An aspartate on an exposed strand marked the binding site on the target, a bacterial Pleckstrin homology domain-containing protein from Bacillaceae. More acidic residues followed along that strand, and a neighbouring helix offered a mixture of leucines and polar side chains.

Target sequence: MKTILFEENQLVITLSGFELVLGLKHKIEVPYREIKDVSIEDVHQFLWKIYGTHVGASKYGYFKKDGVNYFMATSTHNGNLVLTLNNHKYDKIILEVDHVEDVLQQIQNKLRTHI

Starting nanobody sequence: EVQLVESGGGLVQPGGSLRLSCAASGFYIRYTWMSWVRQAPGKGLEWIGRIAIDGSTNYNPSLKSLVTISRDNSKNTLYLQMNSLRAEDTATYYCARLDVRSVDYPLNAAIWGQGTTVTVSS

Residues are numbered sequentially along each chain, not by an antibody scheme. All structures were computed, and every effect described reflects an assessment of a predicted interface, not a measurement.

In the starting nanobody, CDR1 met target Ile40 and Asp42 through Gly26 and Tyr28, and reached the helix through Tyr31. In CDR3, Arg97 and Asp99 faced the strand aspartate, target Asp37, while Val100 lay against target Leu111 and Arg112.

## Candidate 1: Arg30Ile/Trp33Tyr

In CDR1, Arg30 had no stable target contact, and Trp33 only grazed target Gln108 and Arg112. Replacing them with isoleucine and tyrosine was predicted to be damaging, so the starting design remained the current lead. The complex could not be modelled reliably, and neither substitution could be blamed alone.

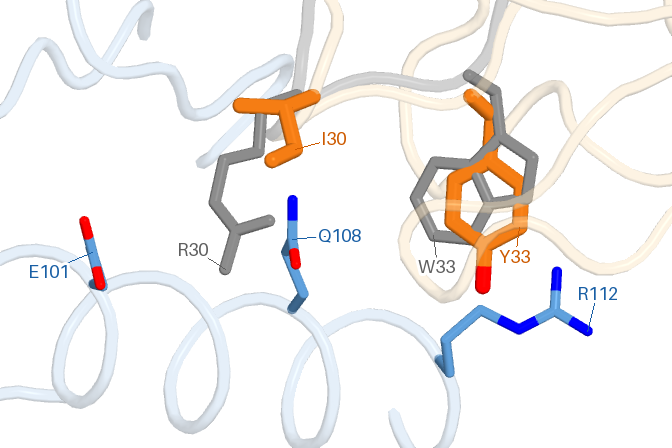
Arg30Ile/Trp33Tyr, with old side chains in gray, new ones in orange, and target Glu101, Gln108 and Arg112 in blue. The close-ups each come from a single predicted structure, whose polar contacts are dashed; only those that persist from model to model count as bonds in the text.

## Candidate 2: Arg97Gln

Glutamine replaced Arg97, which formed salt bridges from CDR3 to target Asp37 and Glu41. This candidate was expected to be a weaker binder and was dropped. No dependable pose emerged, probably because a neutral amide cannot supply the charge that complements these carboxylates.

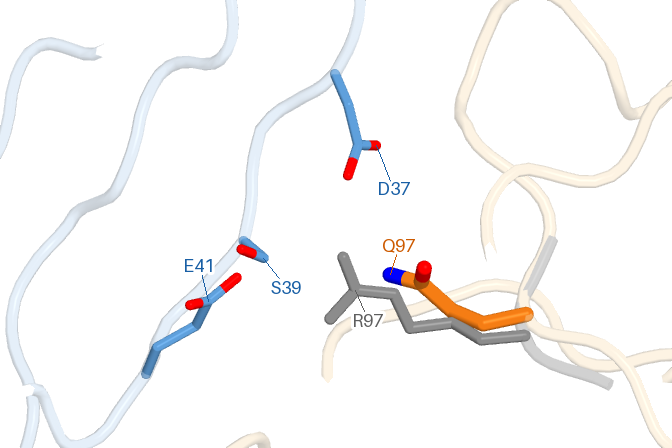
Arg97Gln with target Asp37, Ser39 and Glu41.

## Candidate 3: Ile53Val

Ile53 in CDR2, which brushed target Gln108, was shortened to valine. The substitution was predicted to be tolerated, without advantage, and was not kept. Valine made the same marginal contact, suggesting that the extra carbon mattered little in this setting.

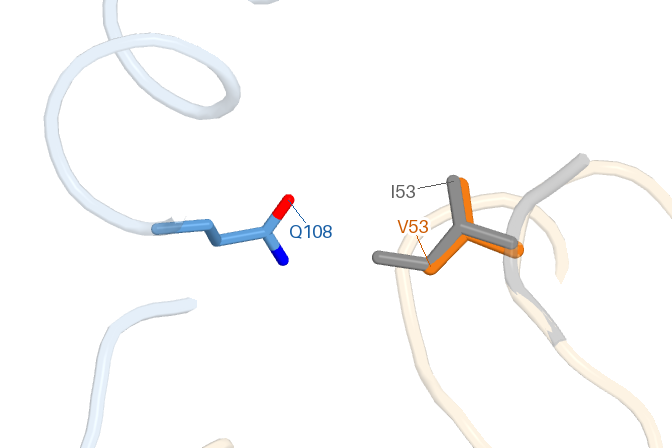
Ile53Val with target Gln108.

## Candidate 4: Asp99Asn/Asn108Asp

Both substitutions lay in CDR3, where Asp99 rested against target Asp37 and Asn108 had no lasting target contact. The pair was predicted to be advantageous and gave the new lead.

Asn99 stayed against target Asp37, binder Asp108 remained out of contact, and binder Arg101 gained a hydrogen bond to the backbone of target His114. Relief of repulsion between adjacent aspartates was a plausible cause, although Asp99Asn was never tested alone.

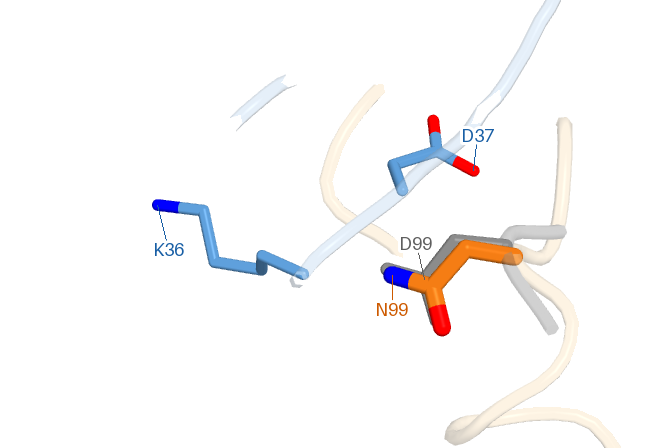
Asp99Asn with target Lys36 and Asp37.

## Candidate 5: Tyr28Lys

Tyr28 in CDR1 packed against target Ile40 and Asp42 and hydrogen-bonded to the latter. With lysine there, the nanobody was expected to be a weaker binder, and the current lead stood. Its placement became uncertain. A positive charge near Asp42 apparently could not make up for the tyrosine's ring and hydroxyl.

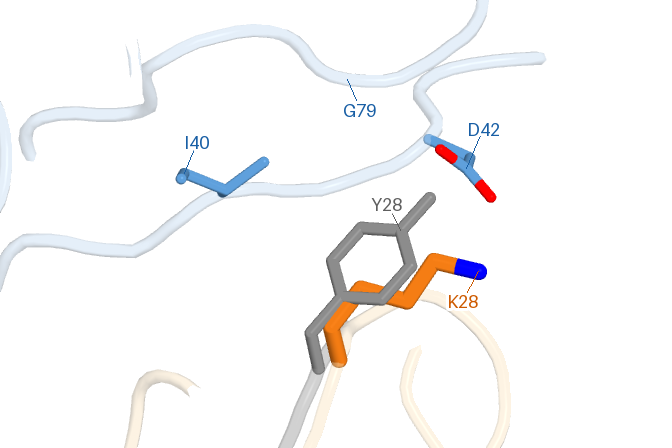
Tyr28Lys with target Ile40, Asp42 and Gly79.

## Candidate 6: Arg97Ile

Isoleucine took the place of the arginine that paired with target Asp37 and Glu41. Predicted to be severely damaging, the substitution was discarded. There was no reliable pose to inspect, but a short, branched hydrocarbon would offer these acids neither charge nor hydrogen bonds.

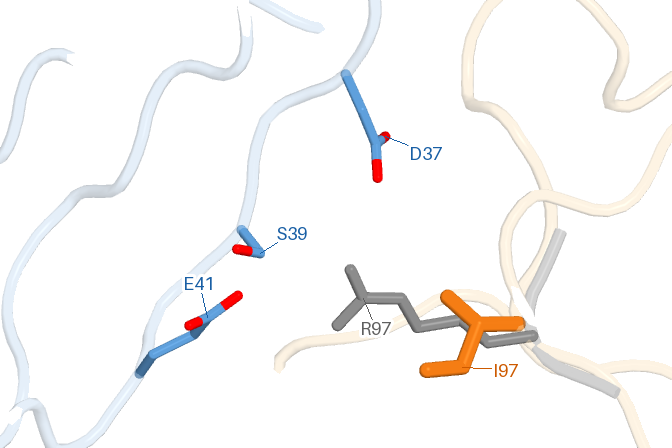
Arg97Ile with target Asp37, Ser39 and Glu41.

## Candidate 7: Tyr28Trp/Tyr31Lys/Asn99Arg/Arg101Trp

In CDR1, Tyr28 contacted target Ile40 and Asp42, while Tyr31 lay against Ile40, Glu101 and Leu104 and hydrogen-bonded with Glu101 and Gln108. In CDR3, Asn99 touched target Asp37, and Arg101 hydrogen-bonded to the target backbone at Tyr32, Ile35 and His114.

Changing all four was expected to give a much weaker binder, and none was kept. The complex was no longer confidently modelled. Disturbing both loops probably removed too much of the interface, but the individual effects could not be separated.

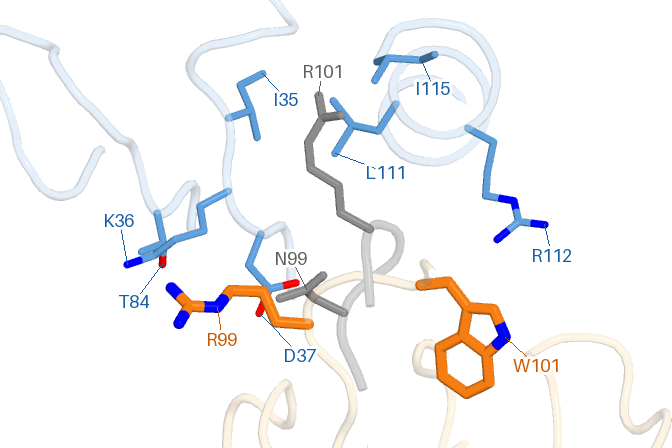
Asn99Arg/Arg101Trp laid onto the earlier pose, with target residues including Ile35, Lys36, Asp37, Leu111 and Arg112.

## Candidate 8: Tyr28His

Histidine put a smaller ring where Tyr28 met target Ile40 and Asp42. It was predicted to be damaging, so tyrosine stayed. The pose was uncertain, but histidine may have lacked the reach and hydrophobic surface to serve both target residues.

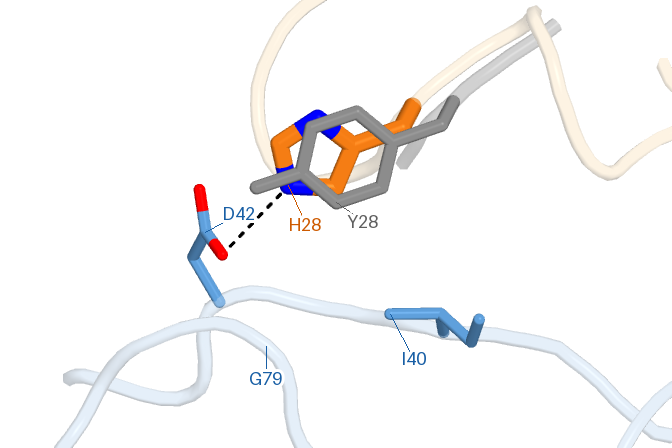
Tyr28His with target Ile40, Asp42 and Gly79.

## Candidate 9: Gly26Lys

Gly26 in CDR1 shared a main-chain hydrogen bond with target Asp42. The lysine variant was expected to be a stronger binder and became the current lead. Lys26 preserved that bond and added packing against target Asp42 and His44. The side chain probably used surface that glycine left uncovered, and its charge may have suited the acidic strand.

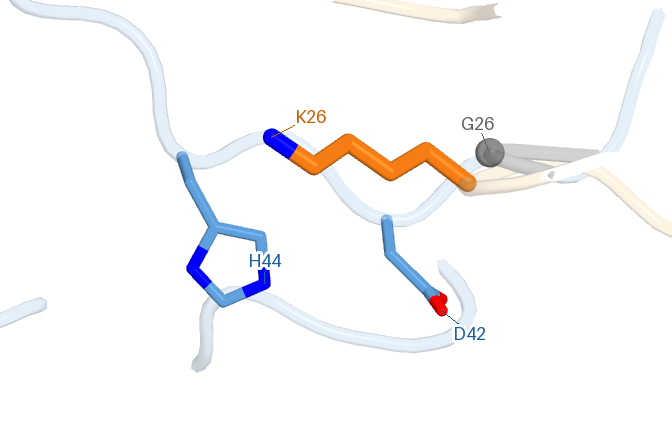
Gly26Lys with target Asp42 and His44.

## Candidate 10: Arg97Ile

With Lys26 in place, isoleucine again replaced the arginine bridging target Asp37 and Glu41. The change was predicted to be highly damaging and was rejected. No trustworthy pose resulted, suggesting that the added CDR1 charge could not stand in for the one in CDR3.

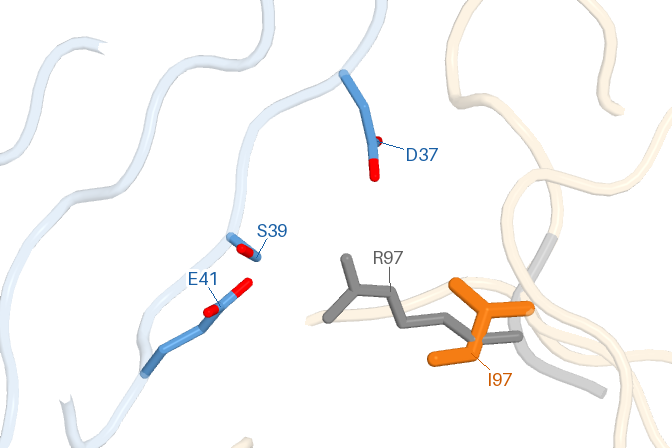
Arg97Ile with target Asp37, Ser39 and Glu41.

## Candidate 11: Arg97Ser

Serine offered a small polar alternative to Arg97 opposite target Asp37 and Glu41. A weaker binder was expected, and arginine was retained. Ser97 made no steady contact with the target, and binder Lys26 lost its packing against target His44. As with glutamine and isoleucine, loss of charge pairing was the likely cause.

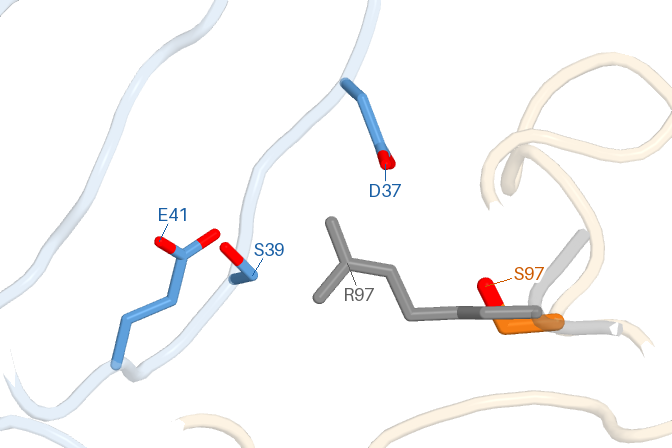
Arg97Ser with target Asp37, Ser39 and Glu41.

## Candidate 12: Ile53Val

Ile53, still skimming target Gln108, was changed to valine in a lead now carrying Gly26Lys/Asp99Asn/Asn108Asp. Here the substitution was predicted to be strongly advantageous, and it was adopted.

The valine's own contact remained slight and did not explain the gain. Elsewhere, binder Trp33 settled against target Gln108, while binder Asn99 packed against target Lys36 and binder Arg101 formed a main-chain hydrogen bond with it. The smaller residue may have let the loops seat differently, an effect that, given candidate 3, seemed to depend on the surrounding sequence.

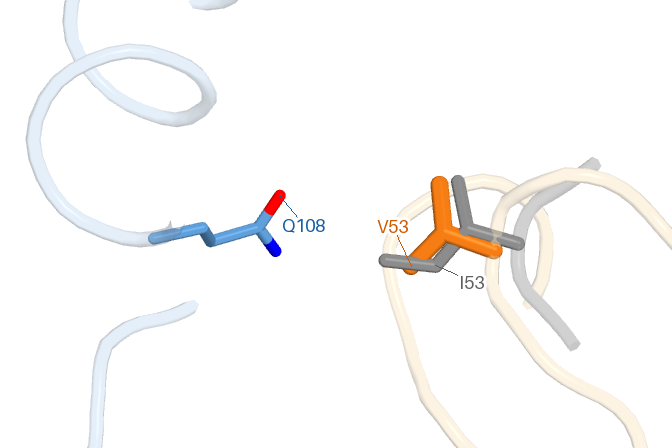
Ile53Val with target Gln108.

## Candidate 13: Thr32Ser/Arg97Lys/Tyr105Asp/Leu107Phe

Of the residues replaced, only Arg97 steadily engaged the target, at Asp37 and Glu41. Thr32 in CDR1 and Tyr105 and Leu107 in CDR3 did not. The combination was expected to be a stronger binder and took over as the current lead.

Lys97 kept the salt bridge to target Asp37 but not to Glu41, and the other new residues made no stable contacts. A positive charge facing Asp37 thus appeared sufficient at this position, though the contacts left the improvement unexplained.

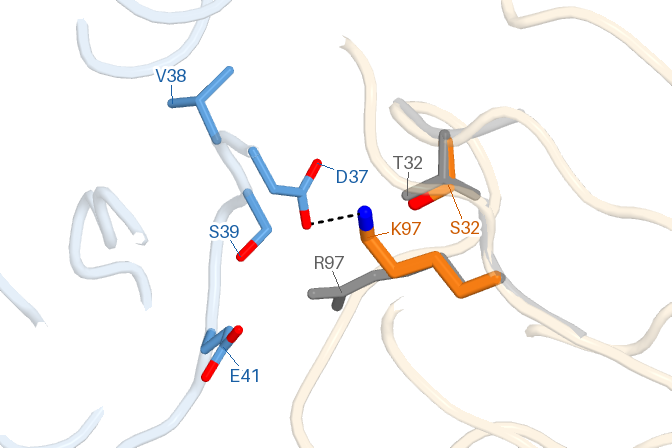
Thr32Ser/Arg97Lys with target Asp37, Val38, Ser39 and Glu41.

## Candidate 14: Ser102Arg/Asp104Thr

Ser102 and Asp104 in CDR3 lay at the fringe of target Arg112. Their joint replacement was predicted to be very damaging and was not carried forward.

Neither new residue held a target contact. Binder Tyr28, Lys97 and Arg101 gained contacts with target Ile40, Val38 and Leu111, respectively, but binder Lys26, Trp33 and Asn99 lost their packing against target His44, Gln108 and Lys36. Adding a positive charge and removing a negative one near Arg112 may have shifted the interface through repulsion.

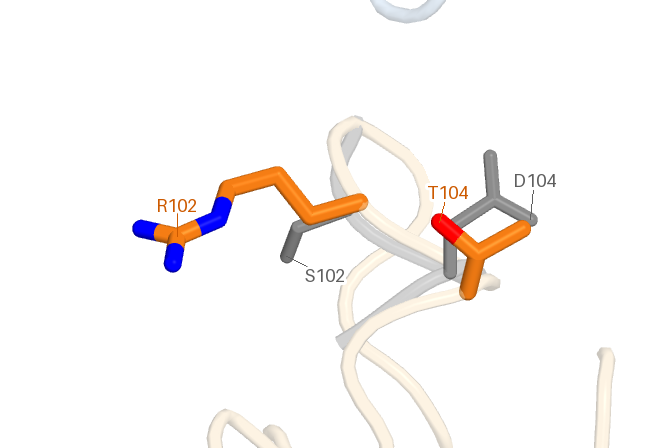
Ser102Arg/Asp104Thr, with the old binder laid onto the new pose and no target residue close enough to draw.

## Candidate 15: Asn99Tyr

Tyrosine replaced Asn99, which rested on target Lys36 and Asp37. The larger CDR3 residue was predicted to be tolerated, leaving the current lead unchanged. It touched the same target residues, so the position seemed to have room for a ring without rewarding one.

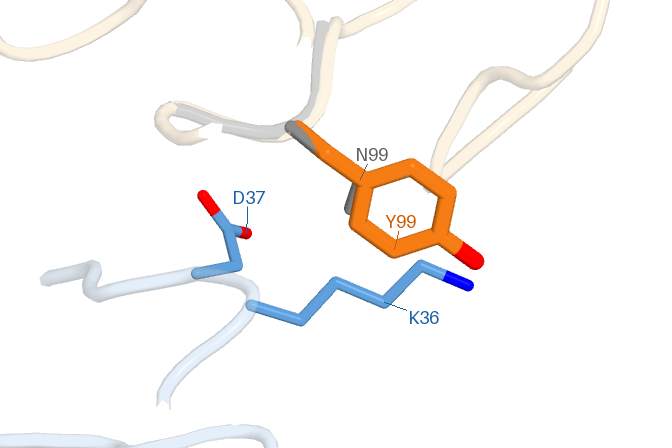
Asn99Tyr with target Lys36 and Asp37.

## Candidate 16: Phe27Arg/Tyr28Met

In CDR1, Phe27 lightly touched target Ile40 and Glu41, and Tyr28 engaged Ile40 and Asp42. The double variant was expected to be a weaker binder and was set aside.

Arg27 formed a salt bridge with target Glu101, but Met28 found no steady partner. Binder Val2 lost target Glu41, and Lys26 lost its main-chain bond to target Asp42 and its contact with His44. The new salt bridge apparently did not repay these losses along the strand.

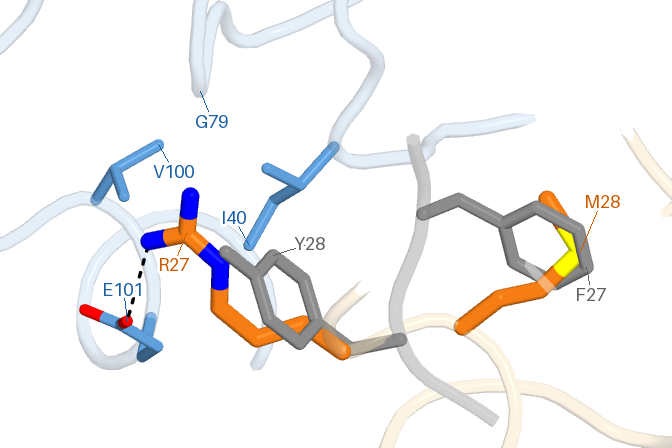
Phe27Arg/Tyr28Met, with the old binder laid onto the new pose, and target Ile40, Gly79, Val100 and Glu101.

## What the predictions favored

Candidate 13 was the best design overall and was expected to be a much stronger binder than the starting nanobody. It carried Gly26Lys/Thr32Ser/Ile53Val/Arg97Lys/Asp99Asn/Tyr105Asp/Leu107Phe/Asn108Asp, and its interface was modelled with confidence.

Final sequence: EVQLVESGGGLVQPGGSLRLSCAASKFYIRYSWMSWVRQAPGKGLEWIGRIAVDGSTNYNPSLKSLVTISRDNSKNTLYLQMNSLRAEDTATYYCAKLNVRSVDDPFDAAIWGQGTTVTVSS

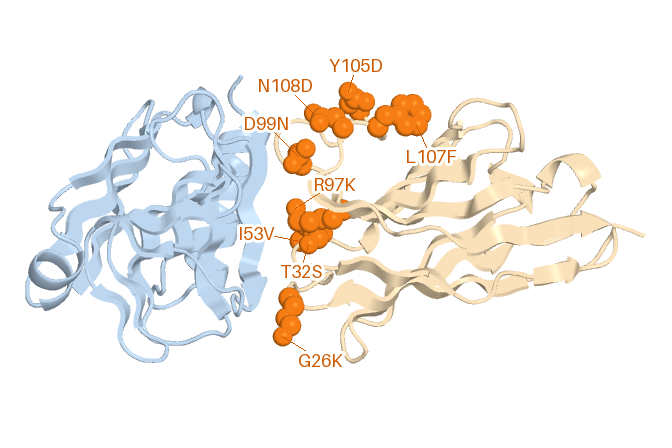
The final complex, with the target pale blue, the binder pale orange, and side chains that differ from the start as orange spheres.

Along the target's acidic strand, the predictions favored arginine or lysine at binder position 97, tyrosine at 28, lysine over glycine at 26, and probably a neutral residue at 99. Against the helix, binder Tyr31, Trp33, Val100 and Val103 supplied aromatic and aliphatic packing, while Arg101 hydrogen-bonded to the target backbone near the start of the strand, although none of these was varied alone. Valine at binder position 53 was favored only after other substitutions were in place.

The predictions argued against neutralizing binder position 97, replacing Tyr28 even with another ring, and making the tip of CDR3 more positive beside target Arg112.